Client: The target is a cyclase from Streptomyces: MYVLRVEHSVPEYEAWKRAFDGDPLGRGAVGVRAYRVMRPVGDPGRVLIDLDFDDREPAERMLIRLRELWSRLPAATPPPDGELTEVMETGRY

The starting design is an antibody Fv: VH: QVQLVQSGAEVKKPGSSVKVSCKASGYTFTDYFMHWVRQAPGQGLEWMGEIDPEVGGTDYNQRFKGRVTITADESTSTAYMELSSLRSEDTAVYYCARDLFPLLAILAIWGQGTLVTVSS VL: DIVMTQTPLSLSVTPGQPASISCRSSQSLLFEGAFNLLHWYLQKPGQSPQLLIYEASKRASGVPDRFSGSGSGTDFTLKISRVEAEDVGVYYCMQSFSRPATFGQGTKLEIK

The two are predicted to dock like this:
Amino acid sequence: MYVLRVEHSVPEYEAWKRAFDGDPLGRGAVGVRAYRVMRPVGDPGRVLIDLDFDDREPAERMLIRLRELWSRLPAATPPPDGELTEVMETGRY
Amino acid sequence: QVQLVQSGAEVKKPGSSVKVSCKASGYTFTDYFMHWVRQAPGQGLEWMGEIDPEVGGTDYNQRFKGRVTITADESTSTAYMELSSLRSEDTAVYYCARDLFPLLAILAIWGQGTLVTVSS
Amino acid sequence: DIVMTQTPLSLSVTPGQPASISCRSSQSLLFEGAFNLLHWYLQKPGQSPQLLIYEASKRASGVPDRFSGSGSGTDFTLKISRVEAEDVGVYYCMQSFSRPATFGQGTKLEIK
């Protein structure tokens, strides 16, 4: 399993969440199986998003497409960033 | 040059199904979403759904309630839209369209349209 | 679903005169603070729709500069600075901010 981790600066969380919920990126069609939306406890102006994929190739493609989209944002805005990770272990206590 | 060529017109009876094809050429088929849009006679445009041909993943307008199935065949660069349980109000021209950029559904390239007539 | 409302629904224009078409959405279409996911299409008689304007204001390839788009958020306008006979057809706005993508009702442009 692969997780694409996205970090985003969101000064207006509710407006960002409305866009996210609208799914302008077509997350289901590109292979996202599940997601988590998180806010850093000490930094409510940011959002962390995990996008879960079964396979590596769709996740890599999504990251390339997102970086292309982010490159079209105004240069003065810190862009969102993403990192593809592989889940090596899941445990429970 | 980028081109989308659709299958020919069809006449169907209520309760049957139709499968419209859309053959793509002039680009890497799996790099872009394919969308389906319909237009009833004298009416506006209605988005039906989309497919990512690389993954085969789809998203549908819930208005169709599982009656629509969109598929893609990478080996022939062809997308398909199947609409089942046809009704007379499904009489329309059906278009395939490719987006301009991946992900944003900016419908830049359109097929010529396929008329589907549903009559008793 | 996001509702797209166009005005007027029909328009009769003397050749060489300007035309303006309004499109309003039931919610903001501004994505990432930068992209208005509002697009304009022209369907000429007997033809498939063709993309004119994307992201509210960007002209598609091959579209004459007499076509321009403006607006942000919920209110958008398509303008034709000088209408020509080849501009007849039905104009649609479309949002791609939220699935399902939705179109306005269309504006029929005629030459008078």

How does it sit on the target?

Consultant: All structures and outcomes here are computed predictions, with no measured affinities behind them. Numbering is sequential along each chain; antibody residues are marked heavy or light, and the rest are the target's.

Heavy Asp52 forms salt bridges with target Arg61 and Arg65, and light Glu55 with Arg72. Heavy Leu103 rests against Leu25 and Arg65, while light Phe35 covers Leu69, Arg72 and Leu73. Light Arg99 hydrogen-bonds to the backbone of Gly22 and Pro24. This is our reference until a mutant scores above it.

Client: What happens with heavy F33L and light E32L?

Consultant: The modelled interface improves, making this the reference. In CDR-H1, heavy Leu33 keeps Val30 but gives up Gly26 and Ala29. In CDR-L1, light Leu32 trades a hydrogen bond to His8 for contact with Leu69. That hydrophobic pairing may help, though neither change is tested alone.

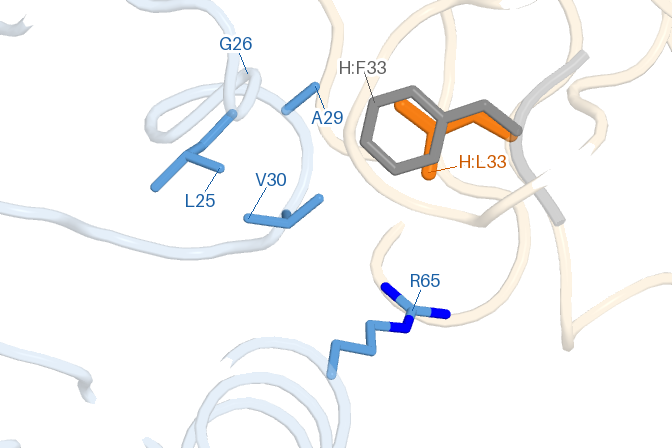
Heavy F33L near target Gly26, Ala29 and Val30, with the old side chain gray, the new one orange and the target blue. These views use one predicted model apiece and draw its polar contacts as dashes; the text counts only contacts that most of the models share.

Client: And heavy G57Y?

Consultant: It scores level with the reference, which stays. This CDR-H2 glycine only grazes Gly28 and Ala29. Tyrosine reaches Ala29, Gly31 and Arg33, but the added contact brings no evident benefit.

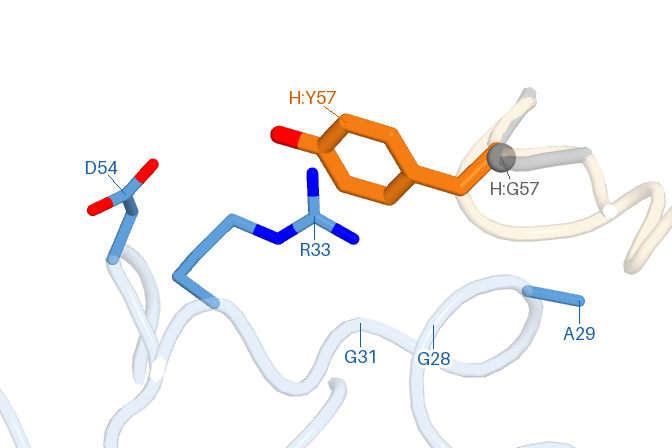
Heavy G57Y with target Ala29, Gly31 and Arg33.

Client: What about light F35I with light R99S?

Consultant: That mutant scores below the reference. Light Ile35 in CDR-L1 retains Leu73 but loses Leu69 and Arg72, while light Ser99 in CDR-L3 keeps the backbone bond to Gly22. Either smaller side chain could be responsible.

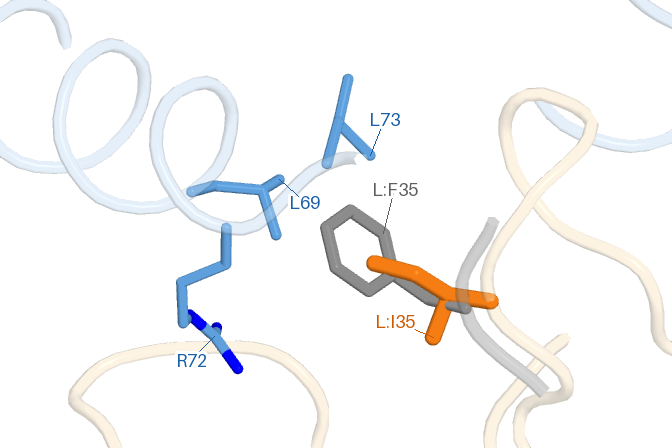
Light F35I with target Leu69, Arg72 and Leu73.

Client: Heavy L103F with light F31Y?

Consultant: The modelled interface holds steady, and neither change is kept. Heavy Phe103 in CDR-H3 adds Leu69 to its Leu25 and Arg65 contacts. Light Tyr31 in CDR-L1 stays against Ala19 and Pro24 but loses Leu25, so gain and loss may cancel.

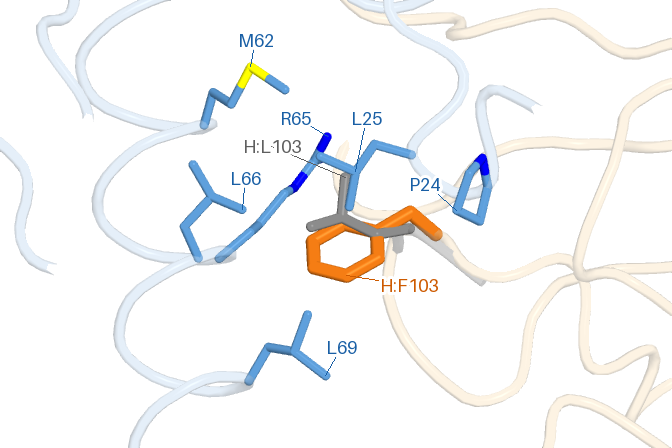
Heavy L103F among target Leu25, Arg65 and Leu69.

Client: How does heavy D59F fare?

Consultant: It scores about the same, so the reference stands. The change removes a CDR-H2 negative charge near Asp23, but phenylalanine merely brushes Ala29. That apparent repulsion probably costs little.

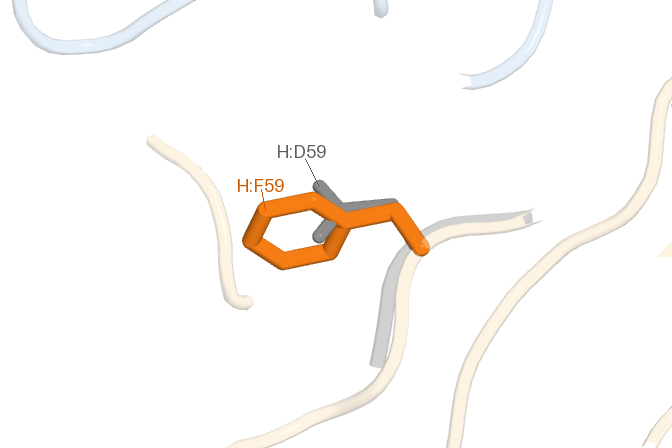
Heavy D59F, with no target residue close enough to draw.

Client: What does light F35Y do?

Consultant: The modelled interface deteriorates. Tyrosine keeps the contacts with Leu69, Arg72 and Leu73, and adds hydrogen bonds to Arg72 and the Leu69 backbone. The contacts do not explain the decline.

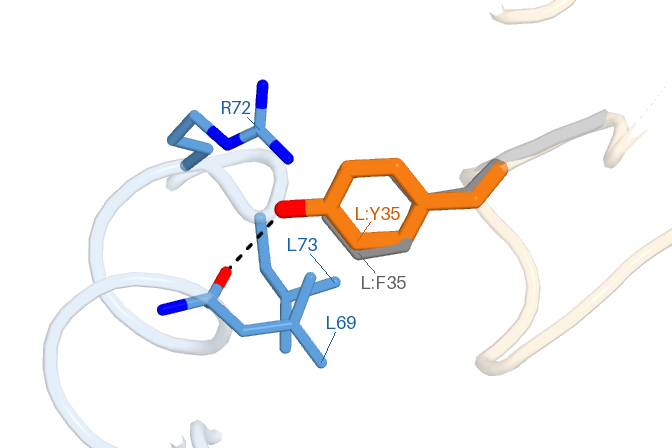
Light F35Y beside target Leu69, Arg72 and Leu73.

Client: And heavy P102W?

Consultant: It roughly ties with the reference and is not kept. The CDR-H3 proline touches Arg65, whereas tryptophan also spans Val30, Arg61 and Met62. Heavy Asp52 loses its salt bridge to Arg65, perhaps offsetting the wider coverage.

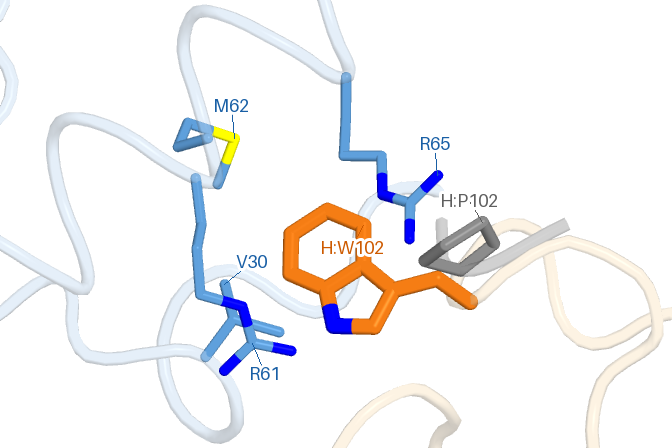
Heavy P102W with target Val30, Arg61, Met62 and Arg65.

Client: What about light F97L?

Consultant: This mutant scores above the reference and replaces it. In CDR-L3, leucine keeps Ala19 and lets go of Arg18, while heavy Phe101 regains contact with Arg72. A smaller hydrophobic group may let the loops settle better, though the contacts give no clear cause.

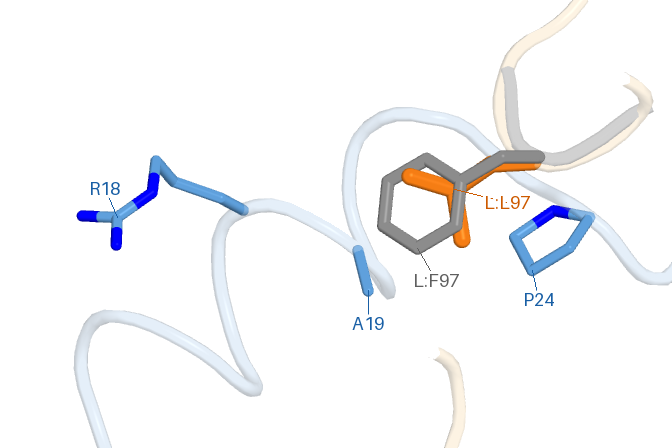
Light F97L near target Arg18, Ala19 and Pro24.

Client: Heavy G57I together with light R99L?

Consultant: The modelled interface deteriorates sharply. Light Leu99 preserves the main-chain bond to Gly22, but its side chain cannot donate arginine's hydrogen bond to the Pro24 backbone. Heavy Ile57 presses against Ala29, and heavy Leu33 loses Val30. The missing bond, the added bulk or both may matter.

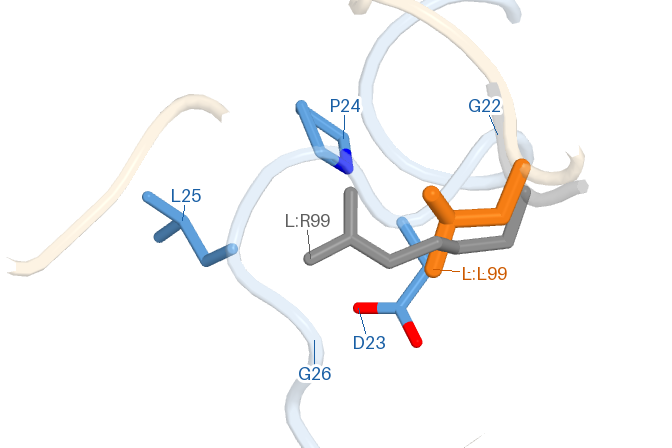
Light R99L beside target Gly22, Asp23 and Pro24.

Client: And heavy G57V with heavy L103D?

Consultant: The pair scores far below the reference. Heavy Asp103 gains a salt bridge to Arg65 but loses Met62 and puts a charge against Leu25. Heavy Val57 meets Ala29, while heavy Leu33 and heavy Asp52 leave Val30. Partly burying a carboxylate is plausibly costly, but the valine may contribute too.

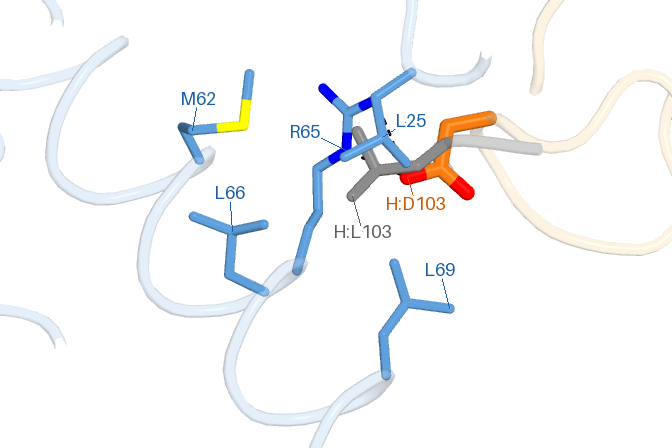
Heavy L103D among target Leu25, Met62 and Arg65.

Client: What comes of heavy Y32D with heavy L103M?

Consultant: The score hardly moves, so the reference stays. Heavy Tyr32 in CDR-H1 only skims Arg65, and aspartate makes no lasting contact. Heavy Met103 keeps Arg65 without Leu25 or Met62, suggesting some latitude in how a nonpolar side chain sits here.

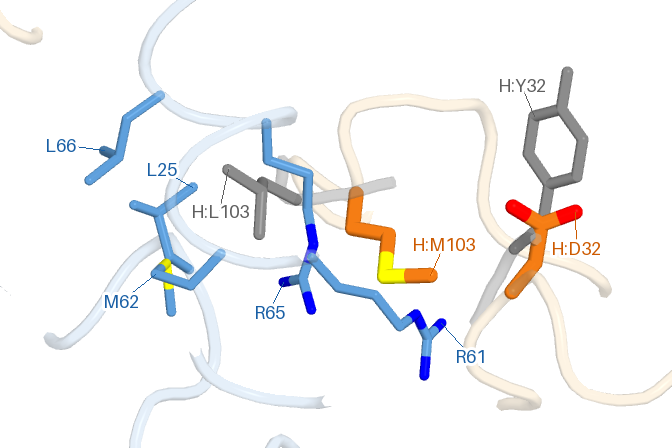
Heavy L103M and Y32D with target Leu25, Met62 and Arg65.

Client: How about heavy L33V, D52W and F101D?

Consultant: Together they score below the reference. Heavy Val33 no longer reaches Val30. Heavy Trp52 lies against Val30 and Arg61 but forfeits the Arg65 salt bridge. Heavy Asp101 loses the ring's contact with Arg72 and forms no salt bridge in return. Any of these losses could count.

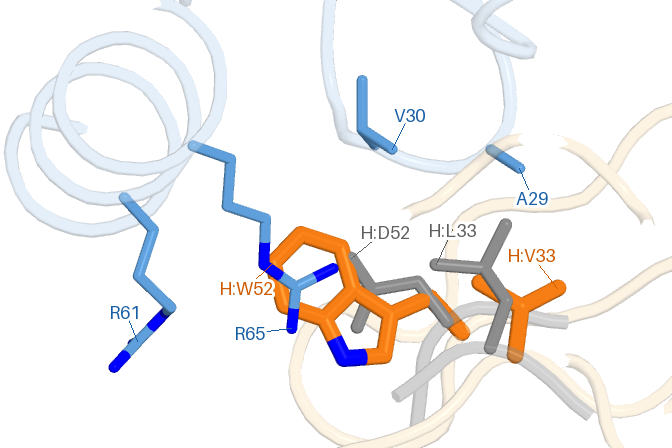
Heavy D52W and L33V near target Val30, Arg61 and Arg65.

Client: And heavy V55I, D99R and A105I?

Consultant: The modelled interface improves, and all three enter the reference. Heavy Ile55 in CDR-H2 keeps Val30 and drops Pro58. Heavy positions 99 and 105 in CDR-H3 have no stable target contact before or after. Elsewhere, heavy Leu103 gains Leu69, and light Arg99 gains Gly26 and a bond to the Asp23 backbone, although heavy Asp52 loses Arg65. The benefit may be indirect, through loop positioning, and cannot be assigned to one change.

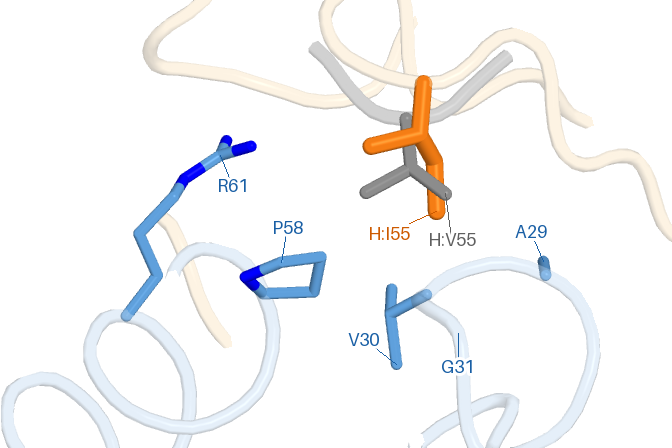
Heavy V55I with target Val30 and Pro58.

Client: What about heavy E54Y and T58Q?

Consultant: They score on a par with the reference and are not retained. In CDR-H2, heavy Tyr54 still leans on Arg61 and adds a hydrogen bond to Glu57, while heavy position 58 stays at the fringe of Ala29. The new bond may simply replace one to water.

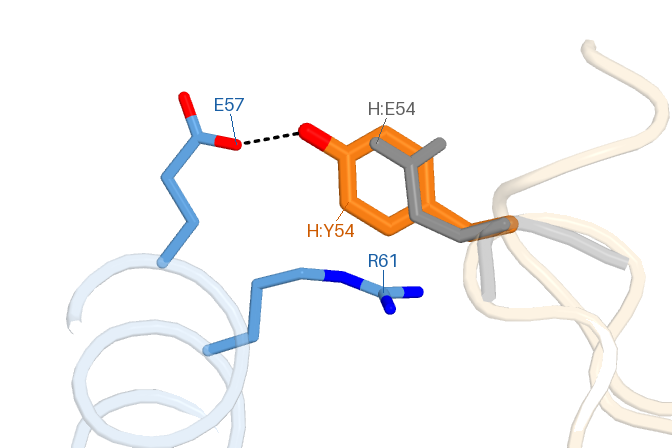
Heavy E54Y beside target Glu57 and Arg61.

Client: How does light F35N do?

Consultant: The modelled interface is about as good, and the reference keeps phenylalanine. Asparagine holds Leu73 but loses Leu69 and Arg72. Heavy Leu104 picks up Pro24 and Leu69, and light Leu32 picks up Leu73, so neighbours may compensate.

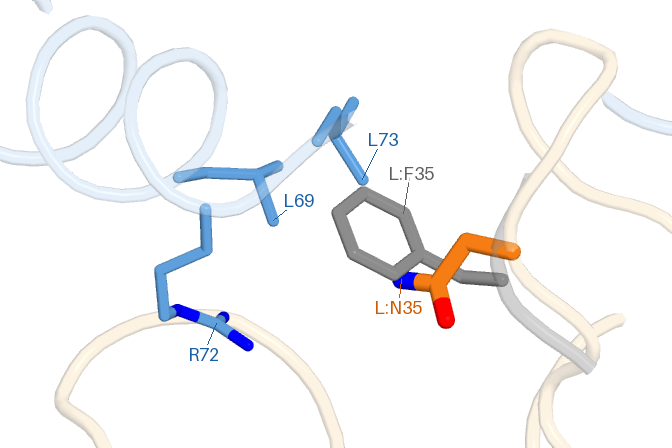
Light F35N with target Leu69, Arg72 and Leu73.

Client: Heavy G57V and T58F, plus light E55W?

Consultant: This combination scores below the reference. In CDR-L2, light Trp55 exchanges the Arg72 salt bridge for contact with Leu69 and Arg72. Heavy Val57 meets Ala29, and heavy Phe58 makes no persistent contact. Losing the charge pair may hurt, but every mutant with a beta-branched residue at heavy position 57 also declines.

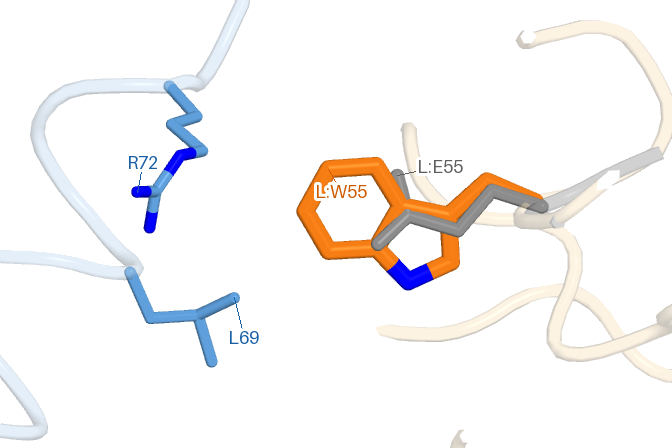
Light E55W near target Leu69 and Arg72.

Client: And heavy E54Q, F101Q and L104M?

Consultant: The score is essentially unchanged, and the reference stands. Heavy Gln54 adds a hydrogen bond to its Arg61 contact, heavy Gln101 largely withdraws from Arg72, and heavy Met104 remains marginal near Leu25 and Leu69. Small effects may balance out.

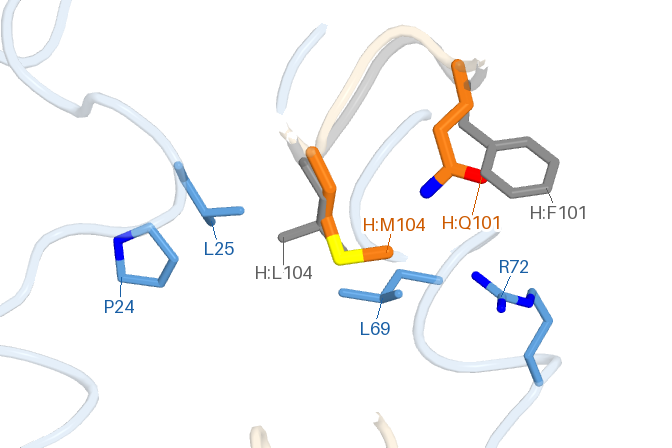
Heavy L104M and F101Q with target Leu25, Leu69 and Arg72.

Client: Which design is best overall?

Consultant: The one carrying heavy F33L, V55I, D99R and A105I with light E32L and F97L. It scores far above the start, and its interface is predicted with confidence: VH: QVQLVQSGAEVKKPGSSVKVSCKASGYTFTDYLMHWVRQAPGQGLEWMGEIDPEIGGTDYNQRFKGRVTITADESTSTAYMELSSLRSEDTAVYYCARRLFPLLIILAIWGQGTLVTVSS VL: DIVMTQTPLSLSVTPGQPASISCRSSQSLLFLGAFNLLHWYLQKPGQSPQLLIYEASKRASGVPDRFSGSGSGTDFTLKISRVEAEDVGVYYCMQSLSRPATFGQGTKLEIK

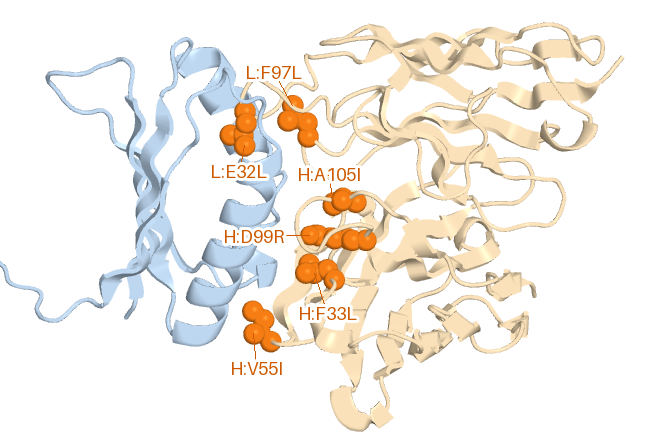
The final complex, with the target pale blue, the binder pale orange and side chains that differ from the start as orange spheres.

Client: So what does this target want from a binder?

Consultant: The predictions favor moderately sized hydrophobic side chains on its nonpolar patches: heavy Leu33 and heavy Ile55 at Val30, light Leu32 at Leu69, and heavy Leu103 across Leu25, Leu66 and Leu69. Light Leu97 at Ala19 is the only gain traced to a single change.

Around these, they favor acidic partners for the target's arginines, heavy Asp52 for Arg61 and light Glu55 for Arg72, and light Arg99 as a hydrogen-bond donor to the backbone around Pro24. Light position 35 accepts phenylalanine or, in the final background, asparagine, whereas tyrosine is disfavored.

They argue against aspartate at heavy 103, valine or isoleucine at heavy 57, and removing those charged partners, though this evidence comes from combined changes. Extra aromatic bulk or hydrogen bonds alone do not reliably improve the modelled interface.